Target, a bacterial Trm112 family protein: MVDAELLEILVCPEDKTPVTLASAETLAALNARIAAGDVKTRGGAAVAEPVTEGLVRADGKYLYPVREDIPVMLIDEAIPVG

Starting antibody Fv (heavy chain H: and light chain L:, each numbered sequentially; target residues take no prefix): VH: QVQLQESGPGLVKPSETLSLTCTVSGFLSDLNREHWVRQAPGKGLEWLGVIDVIGYARYNTPFTSRLTISVDTSKNQFSLKLSSVTAADTAVYYCARDDGTLLAHWGQGTLVTVSS VL: EIVLTQSPDFQSVTPKEKVTITCRASQSVRKFVHWYQQKPDQSPKLLIKHISTLLSGIPSRFSGSGSGTDFTLTINSLEAEDAATYYCQQGYDSLWTFGQGTKLEIK

Backbone model:
Amino acid sequence: MVDAELLEILVCPEDKTPVTLASAETLAALNARIAAGDVKTRGGAAVAEPVTEGLVRADGKYLYPVREDIPVMLIDEAIPVG
Amino acid sequence: QVQLQESGPGLVKPSETLSLTCTVSGFLSDLNREHWVRQAPGKGLEWLGVIDVIGYARYNTPFTSRLTISVDTSKNQFSLKLSSVTAADTAVYYCARDDGTLLAHWGQGTLVTVSS
Amino acid sequence: EIVLTQSPDFQSVTPKEKVTITCRASQSVRKFVHWYQQKPDQSPKLLIKHISTLLSGIPSRFSGSGSGTDFTLTINSLEAEDAATYYCQQGYDSLWTFGQGTKLEIK
């Protein structure tokens, strides 16, 4: 689980807007697409495993995965969600 | 139904820049990316690169110094420019739209010949 | 770069025969392998996605199998209209690649 204080200061590395925790509904929709094999990162790599925690950019368009409680704040790893 | 159509000159002189445009029917999508693939006469398919709706592009390694892919969302177009062409760049060029990890929609292709 | 190597490069086959085409990846691509058919003077057409899922409208004589690095396209009773070149493609890596192709001709 990402620390709440860290969340207050994290921003999208591309546009510097805030990020917030993905809702359970957002993760469920994303994971259905992942199971179907339909998801790739912006860098073009396939997303092969479910995402259990993620940070969504303020405009709702991209999700940054959180792996082992570490936010992956790299543009290439962002997942289009909106 | 999405449709893609390539356009551009069919003949390019050596050392010049090959320039093609792909027009996409409908809207460009944040969830899909647009690709270029080519095929030299009698040869296999060669993936060139990809671009998303925001302009974030990736190129196949041999082309990183010569290839530029760009997007104009106001016209639903994306473009390919390949500089310093030789006869080895003679090919049918396809634009295509992905669906996840595969290419679901292809243009008809356009033959570009590099010749004096 | 993930290299996909198809076998054979070319095969001349009799109608009704079973045809097997293989695709080997230089490293694991999980399930993200897809097969395309290309007839002369046409754009490639997607046949099978994610190793084994046939697209709508594709005849059931086509099937796919495999895992990880080794994949197979099978045509169980070849018909004349199946004369074409077949390509595997991986979409696992950020740099996509195609196999070199397998051309099937009918005797």

All structures and changes in binding described here were predicted, not measured.

## Round 1

H:Ile54Leu + L:Phe32Leu replaced an isoleucine that grazed target Glu14, Arg42 and Tyr62, and a ring that lay against Gly37, Ala46 and Ala48. The variant ranked far worse than the starting design, which remained the reference. It could not be placed reliably on the target, so contacts offered no explanation.

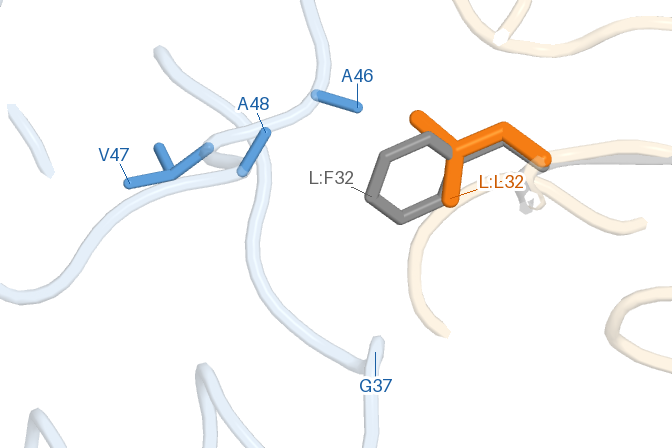
L:Phe32Leu overlaid on the reference pose, with the old side chain gray, the new one orange, and target Gly37, Ala46 and Ala48 blue. Only one of the repeated predictions is pictured each time, with dashes for its possible hydrogen bonds; only those that persist from model to model count as bonds in the text.

## Round 2

In H:Asp98Ser + L:Arg30Lys, the aspartate had no stable partner on the target, while the arginine formed a salt bridge with Glu49. Predicted binding was much weaker. No dependable pose emerged, and neither edit could be singled out.

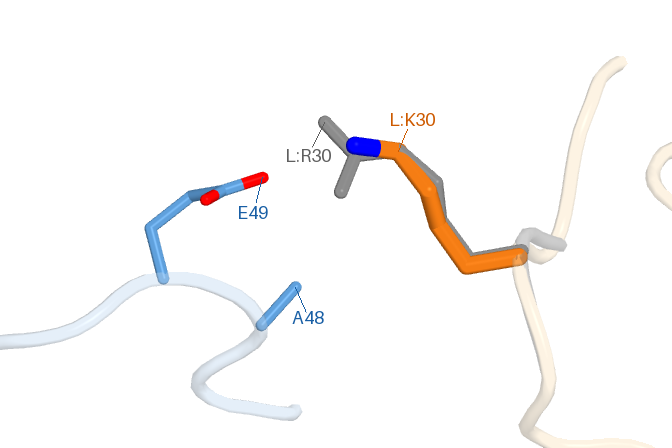
L:Arg30Lys beside target Ala48 and Glu49.

## Round 3

H:Ile54Leu + L:Phe32Ser again altered the isoleucine near Glu14, Arg42 and Tyr62 and the ring over Gly37, Ala46 and Ala48. The pair was computed to be highly unfavorable. The binding mode was uncertain, and as in round 1, the lost ring, H:Leu54 or both could have been responsible.

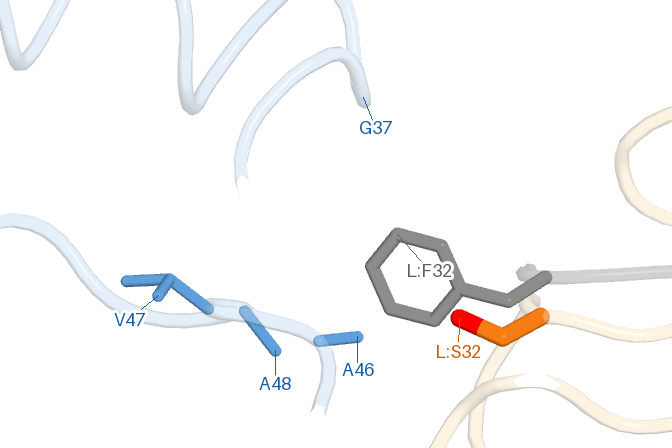
L:Phe32Ser with target Gly37, Ala46 and Ala48.

## Round 4

H:Asp30Ser + H:Asp99His removed two acids, the first paired with Lys61 and the second close to the like-charged Asp38. The variant ranked better and became the reference.

H:Ser30 rested against Lys61 and Tyr62 and hydrogen-bonded to the Gly82 backbone, while H:His99 touched Asp38 and hydrogen-bonded to it. H:Leu31 also reached Val81 and the L:Asp93 backbone bonded to Lys40, although L:Phe32 lost Ala48. Relief of the repulsion at Asp38 plausibly helped, but the serine may have contributed too.

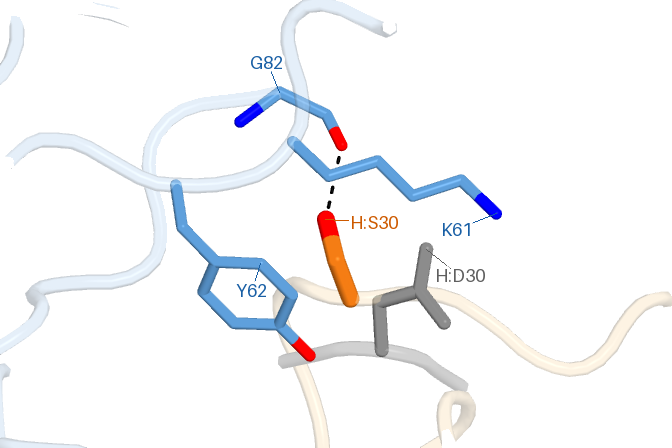
H:Asp30Ser with target Lys61, Tyr62 and Gly82.

## Round 5

H:Leu31His + H:Thr101Gln changed a leucine lying on Pro80 and Val81 and a threonine touching Lys40. Predicted affinity was far lower. A polar histidine may have suited that nonpolar patch poorly, but there was no reliable pose to support this.

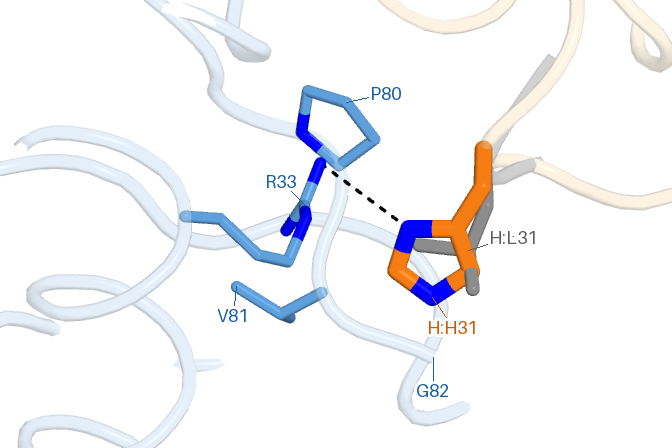
H:Leu31His near target Pro80, Val81 and Gly82.

## Round 6

L:Phe32Val alone replaced the ring covering Gly37 and Ala46. This edit was expected to reduce affinity sharply. Valine made no lasting contact, and neighboring L:Lys31 lost its hydrogen bond to the Ala35 backbone. Glycine and alanine leave a shallow surface that a broad ring can cover, and the short, branched valine probably could not reach it.

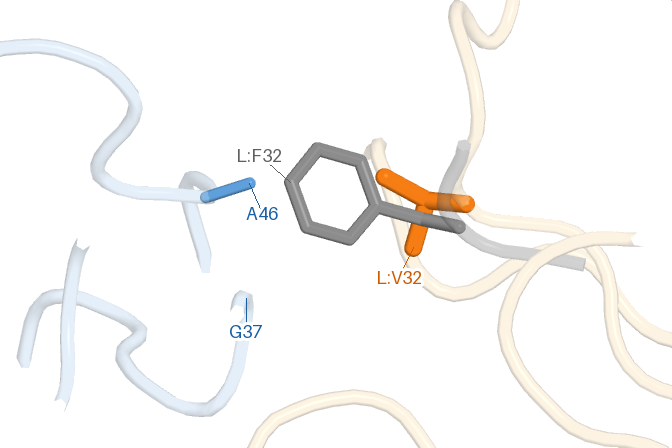
L:Phe32Val with target Gly37 and Ala46.

## Round 7

L:Tyr92Arg + L:Ser94Arg altered a tyrosine joined to Ala46 by a backbone-to-backbone hydrogen bond and a serine sitting against Gly44. The variant ranked far below the reference. Its placement was uncertain, though two bulky cations may have been hard to accommodate by a loop carrying Lys40 and Arg42.

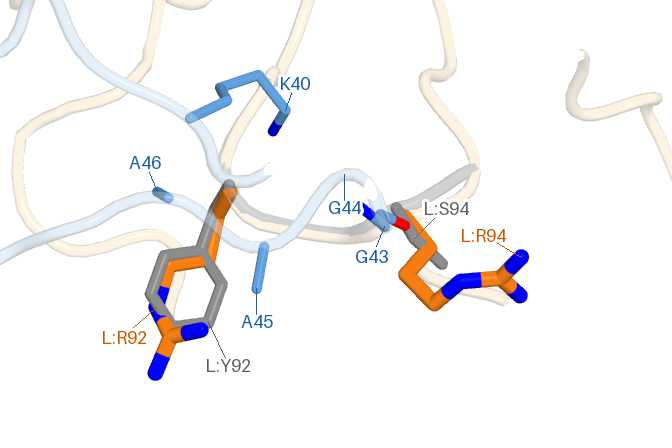
L:Tyr92Arg + L:Ser94Arg overlaid on the reference pose, with target Lys40, Gly44 and Ala46.

## Round 8

In H:Asn32His + H:Ile54Glu, the asparagine had no consistent target contact and the isoleucine leaned on Tyr62. Predicted binding was stronger, and both edits were carried forward.

H:Glu54 formed salt bridges with Arg57 and Lys61 and lay against Arg42 and Tyr62, while H:His32 found no partner. H:Asp98 gained a salt bridge to Lys40 and H:Arg33 a hydrogen bond to the Arg42 backbone, though losses included the bond from H:His99 to Asp38. The basic residues around the glutamate likely outweighed repulsion from nearby Glu14, but an indirect effect of H:His32 remained possible.

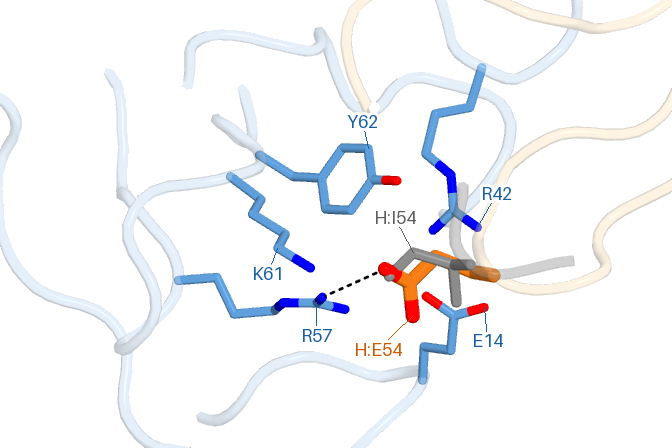
H:Ile54Glu among target Glu14, Arg42, Arg57, Lys61 and Tyr62.

## Round 9

H:Ser30Asp + H:Leu31Glu replaced the serine contacting Lys61, Tyr62 and Gly82 and the leucine spanning Pro80 to Gly82. The change was computed to be unfavorable. H:Asp30 kept only a salt bridge to Lys61, and H:Glu31 did not engage the target. The lost packing apparently mattered more than the added ion pairs, which included one between H:Glu54 and Arg42.

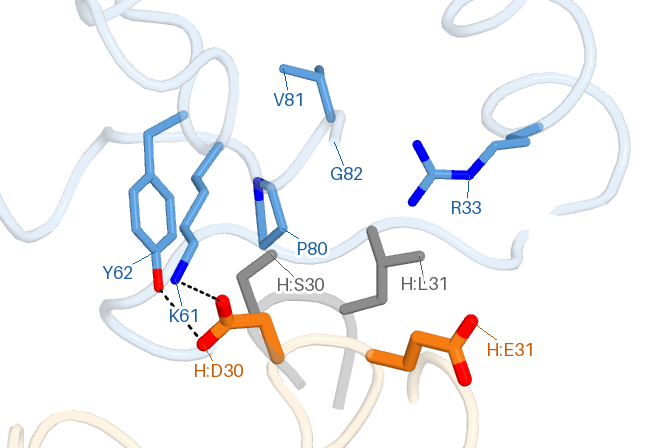
H:Ser30Asp + H:Leu31Glu with target Lys61, Tyr62 and Pro80 to Gly82.

## Round 10

H:Arg33Phe replaced an arginine that hydrogen-bonded to the Arg42 backbone and lay against Lys40, another cation. Predicted affinity was higher, making this the new reference.

The ring settled against Lys40, Arg42 and Pro80. H:His99 regained its bond to Asp38 and L:Trp96 met Lys40, while the salt bridge from H:Arg58 to Asp76 was among the contacts lost. A neutral residue probably helped by removing the repulsion with Lys40, perhaps aided by the ring's packing.

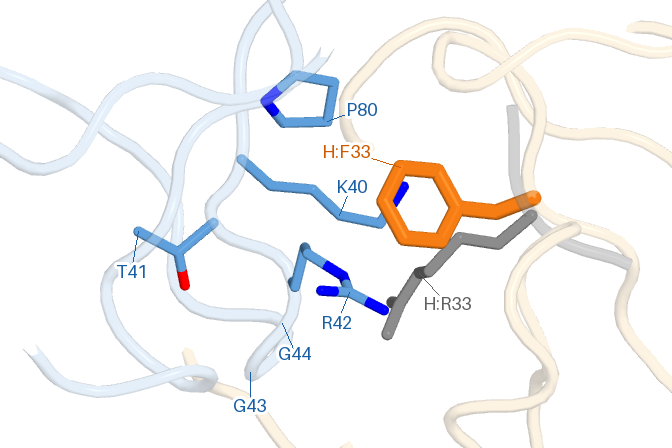
H:Arg33Phe with target Lys40, Arg42 and Pro80.

## Round 11

H:Leu31Ile + L:His50Ser changed the leucine on Pro80 and Val81 and a histidine that touched Gly37 and hydrogen-bonded to its backbone. The variant ranked worse. Isoleucine held only Pro80, and serine lost touch with the target. Both side chains seemed to lack the reach needed, and a new salt bridge from L:Lys49 to Asp38 did not compensate.

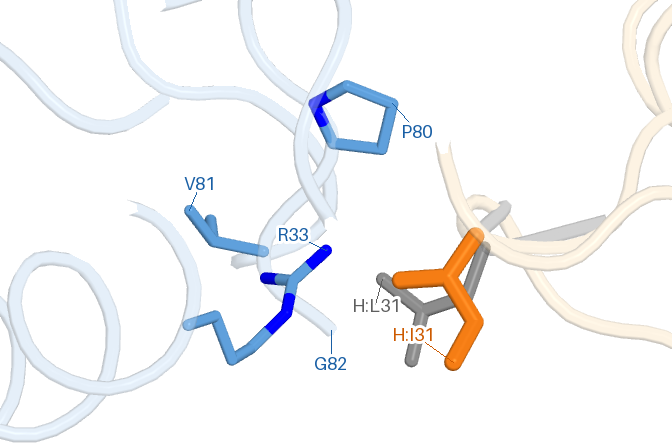
H:Leu31Ile near target Pro80 and Val81.

## Round 12

H:Asp52Glu + H:Asp98Ile altered the salt-bridge partners of Arg42 and Lys40, respectively. Predicted binding was far weaker. H:Glu52 kept its bridge and added a hydrogen bond to Tyr62, but H:Glu54 no longer lay against Arg42. H:Ile98 touched Lys40 without balancing its charge. That lost pairing was a likely cost, although the longer H:Glu52 may also have disturbed its neighbors.

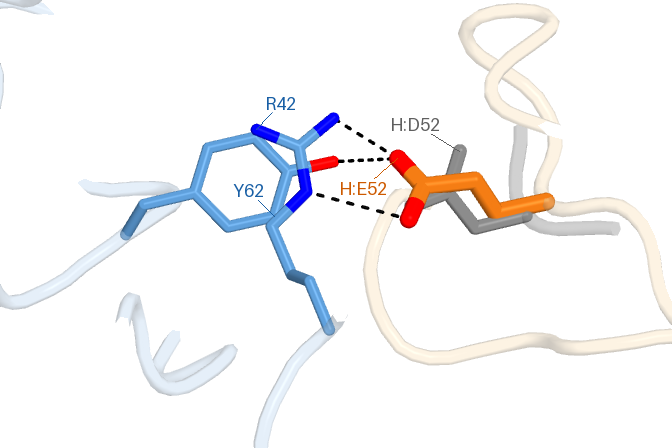
H:Asp52Glu with target Arg42 and Tyr62.

## Round 13

H:Leu31Gly + H:Asp52Pro replaced the leucine over Pro80 and Val81 and the acid paired with Arg42. Together they were expected to reduce affinity greatly. Neither new residue held a contact; H:Ser30 also lost its packing with Lys61 and Tyr62, and H:Phe33 with Pro80. Beyond removing a nonpolar contact and a salt bridge, flexible glycine and rigid proline may have reshaped their loops.

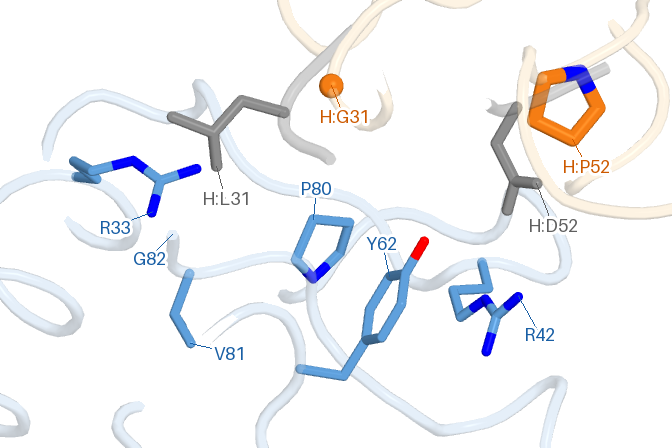
H:Leu31Gly + H:Asp52Pro with target Arg42, Tyr62, Pro80 and Val81.

## Round 14

In H:Arg58Leu + L:Tyr92Asn, the arginine touched Gly43 and hydrogen-bonded to the backbones of Arg42 and Gly43, while the tyrosine bonded to Ala46 through its main chain. The ranking was essentially unchanged, and the reference stayed.

Leucine still touched Gly43, and asparagine kept the main-chain bond. L:Arg30 traded its Glu49 salt bridge for a bond to the Ala46 backbone. The hydrogen bonds of H:Arg58 therefore appeared dispensable.

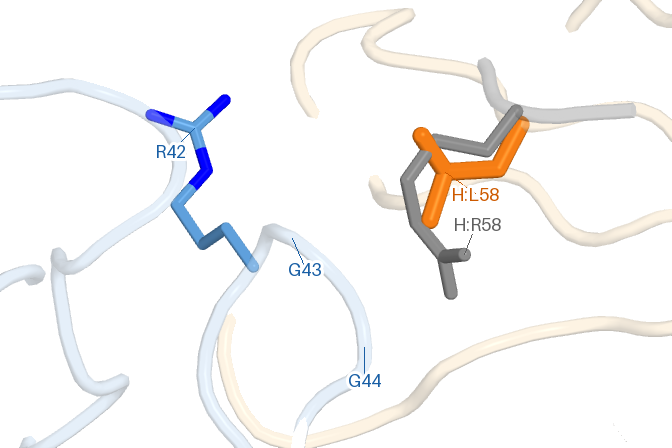
H:Arg58Leu beside target Arg42, Gly43 and Gly44.

## Round 15

H:Thr101Phe + L:Ser94Thr enlarged residues resting on Ala46 and Gly44, respectively. Predicted affinity was lower. The ring contacted Asp38, Val39, Lys40 and Ala46, and L:Thr94 stayed on Gly44. However, H:His99 lost Asp38 and L:Arg30 lost its bridge to Glu49. The added bulk may have displaced polar interactions worth more than the new packing.

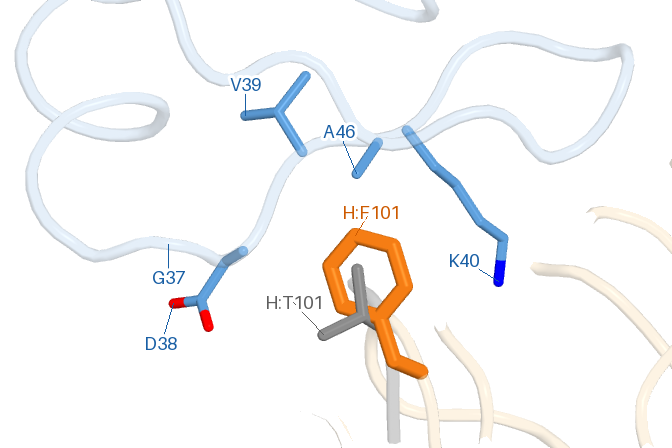
H:Thr101Phe with target Asp38, Val39, Lys40 and Ala46.

## Round 16

H:Leu31Pro + H:Phe33Arg changed the leucine on Pro80 and Val81 and the ring against Lys40, Arg42 and Pro80. This combination ranked much worse. Proline touched only Pro80, arginine again put a positive charge beside Lys40, and H:Ser30 lost Lys61, Tyr62 and Gly82. Renewed repulsion was consistent with round 10, and proline may have distorted the loop as well.

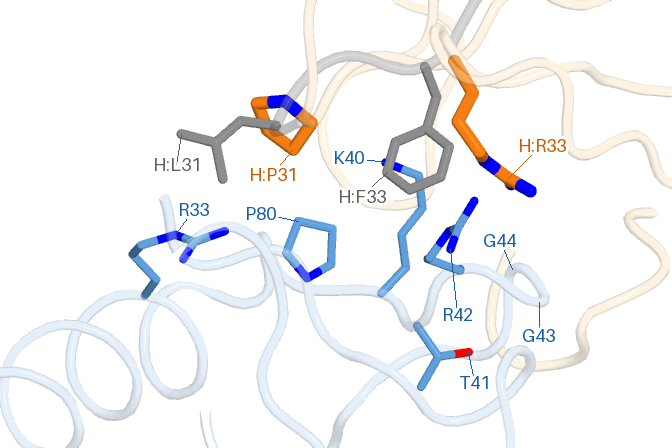
H:Leu31Pro + H:Phe33Arg with target Lys40, Arg42 and Pro80.

## Round 17

H:Phe33Gly + H:Arg58Lys replaced that same ring and the arginine bonded to the Arg42 and Gly43 backbones. Predicted binding was about the same, and neither edit was kept.

Glycine only brushed Lys40, lysine touched Gly43 and paired with Asp76, and H:His99 lost Asp38. Avoiding a positive charge at H:33 may thus have mattered more than having a ring, unless the new salt bridge offset the lost packing.

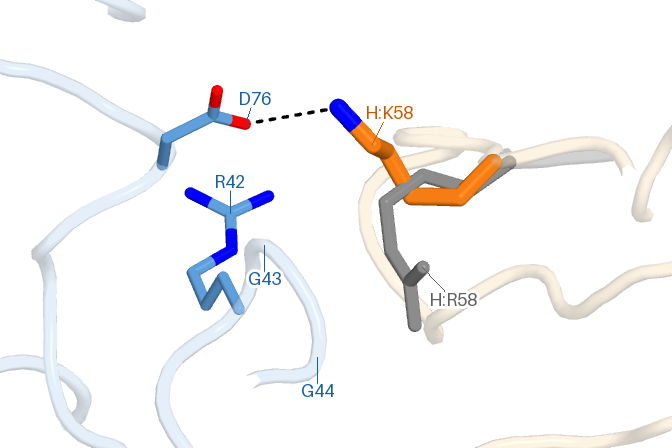
H:Arg58Lys with target Arg42, Gly43 and Asp76.

## Round 18

L:Tyr92Leu changed only the tyrosine whose backbone bonded to that of Ala46. It was computed to be roughly neutral, so the reference stood. Leucine preserved the bond, as asparagine had, presumably because the side chain took no part in it.

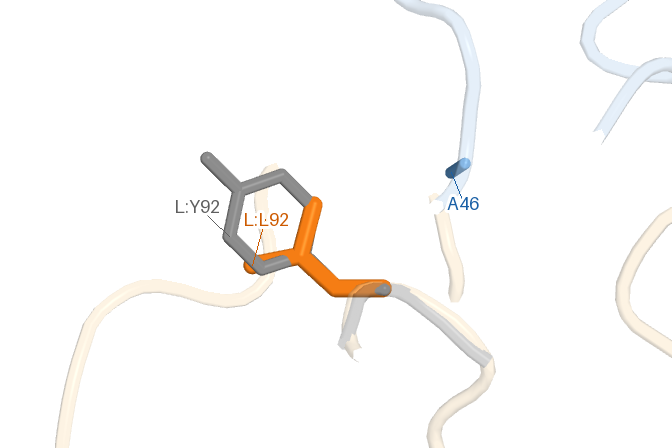
L:Tyr92Leu beside target Ala46.

## Overall design

The best design was the reference from round 10, carrying H:Asp30Ser + H:Asn32His + H:Arg33Phe + H:Ile54Glu + H:Asp99His. It ranked far better than the start, and its interface was predicted with confidence.

Final sequence: VH: QVQLQESGPGLVKPSETLSLTCTVSGFLSSLHFEHWVRQAPGKGLEWLGVIDVEGYARYNTPFTSRLTISVDTSKNQFSLKLSSVTAADTAVYYCARDHGTLLAHWGQGTLVTVSS VL: EIVLTQSPDFQSVTPKEKVTITCRASQSVRKFVHWYQQKPDQSPKLLIKHISTLLSGIPSRFSGSGSGTDFTLTINSLEAEDAATYYCQQGYDSLWTFGQGTKLEIK

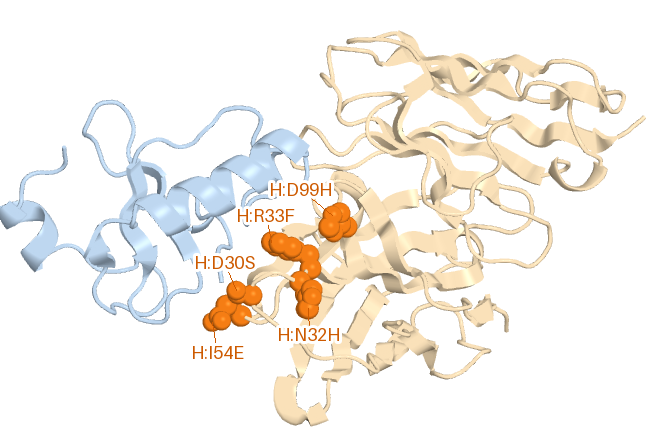
The whole complex, with the target pale blue, the binder pale orange and the side chains that differ from the start as orange spheres.

## What the predictions favored

Around the target's basic residues, the predictions favored acids: H:Asp52 for Arg42, H:Glu54 for Arg57 and H:Asp98 for Lys40, although each was only edited alongside another position. They also favored removing like charges, with an uncharged residue at H:33 beside Lys40 and a hydrogen-bonding histidine at H:99 beside Asp38.

The nonpolar patches called for particular shapes: the ring of L:Phe32 over Gly37 and Ala46, and H:Leu31 on Pro80 and Val81, next to the small, polar H:Ser30. Every variant lacking that leucine ranked lower, though each carried a second edit. Paired edits also supported keeping L:His50 on Gly37 and compact residues at H:101 and L:94.

H:58 accepted leucine or lysine in the combinations tried, and L:92 accepted leucine or asparagine. The predictions argued against shrinking L:Phe32, placing arginine at H:33 or at both L:92 and L:94, and putting polar residues, glycine or proline at H:31.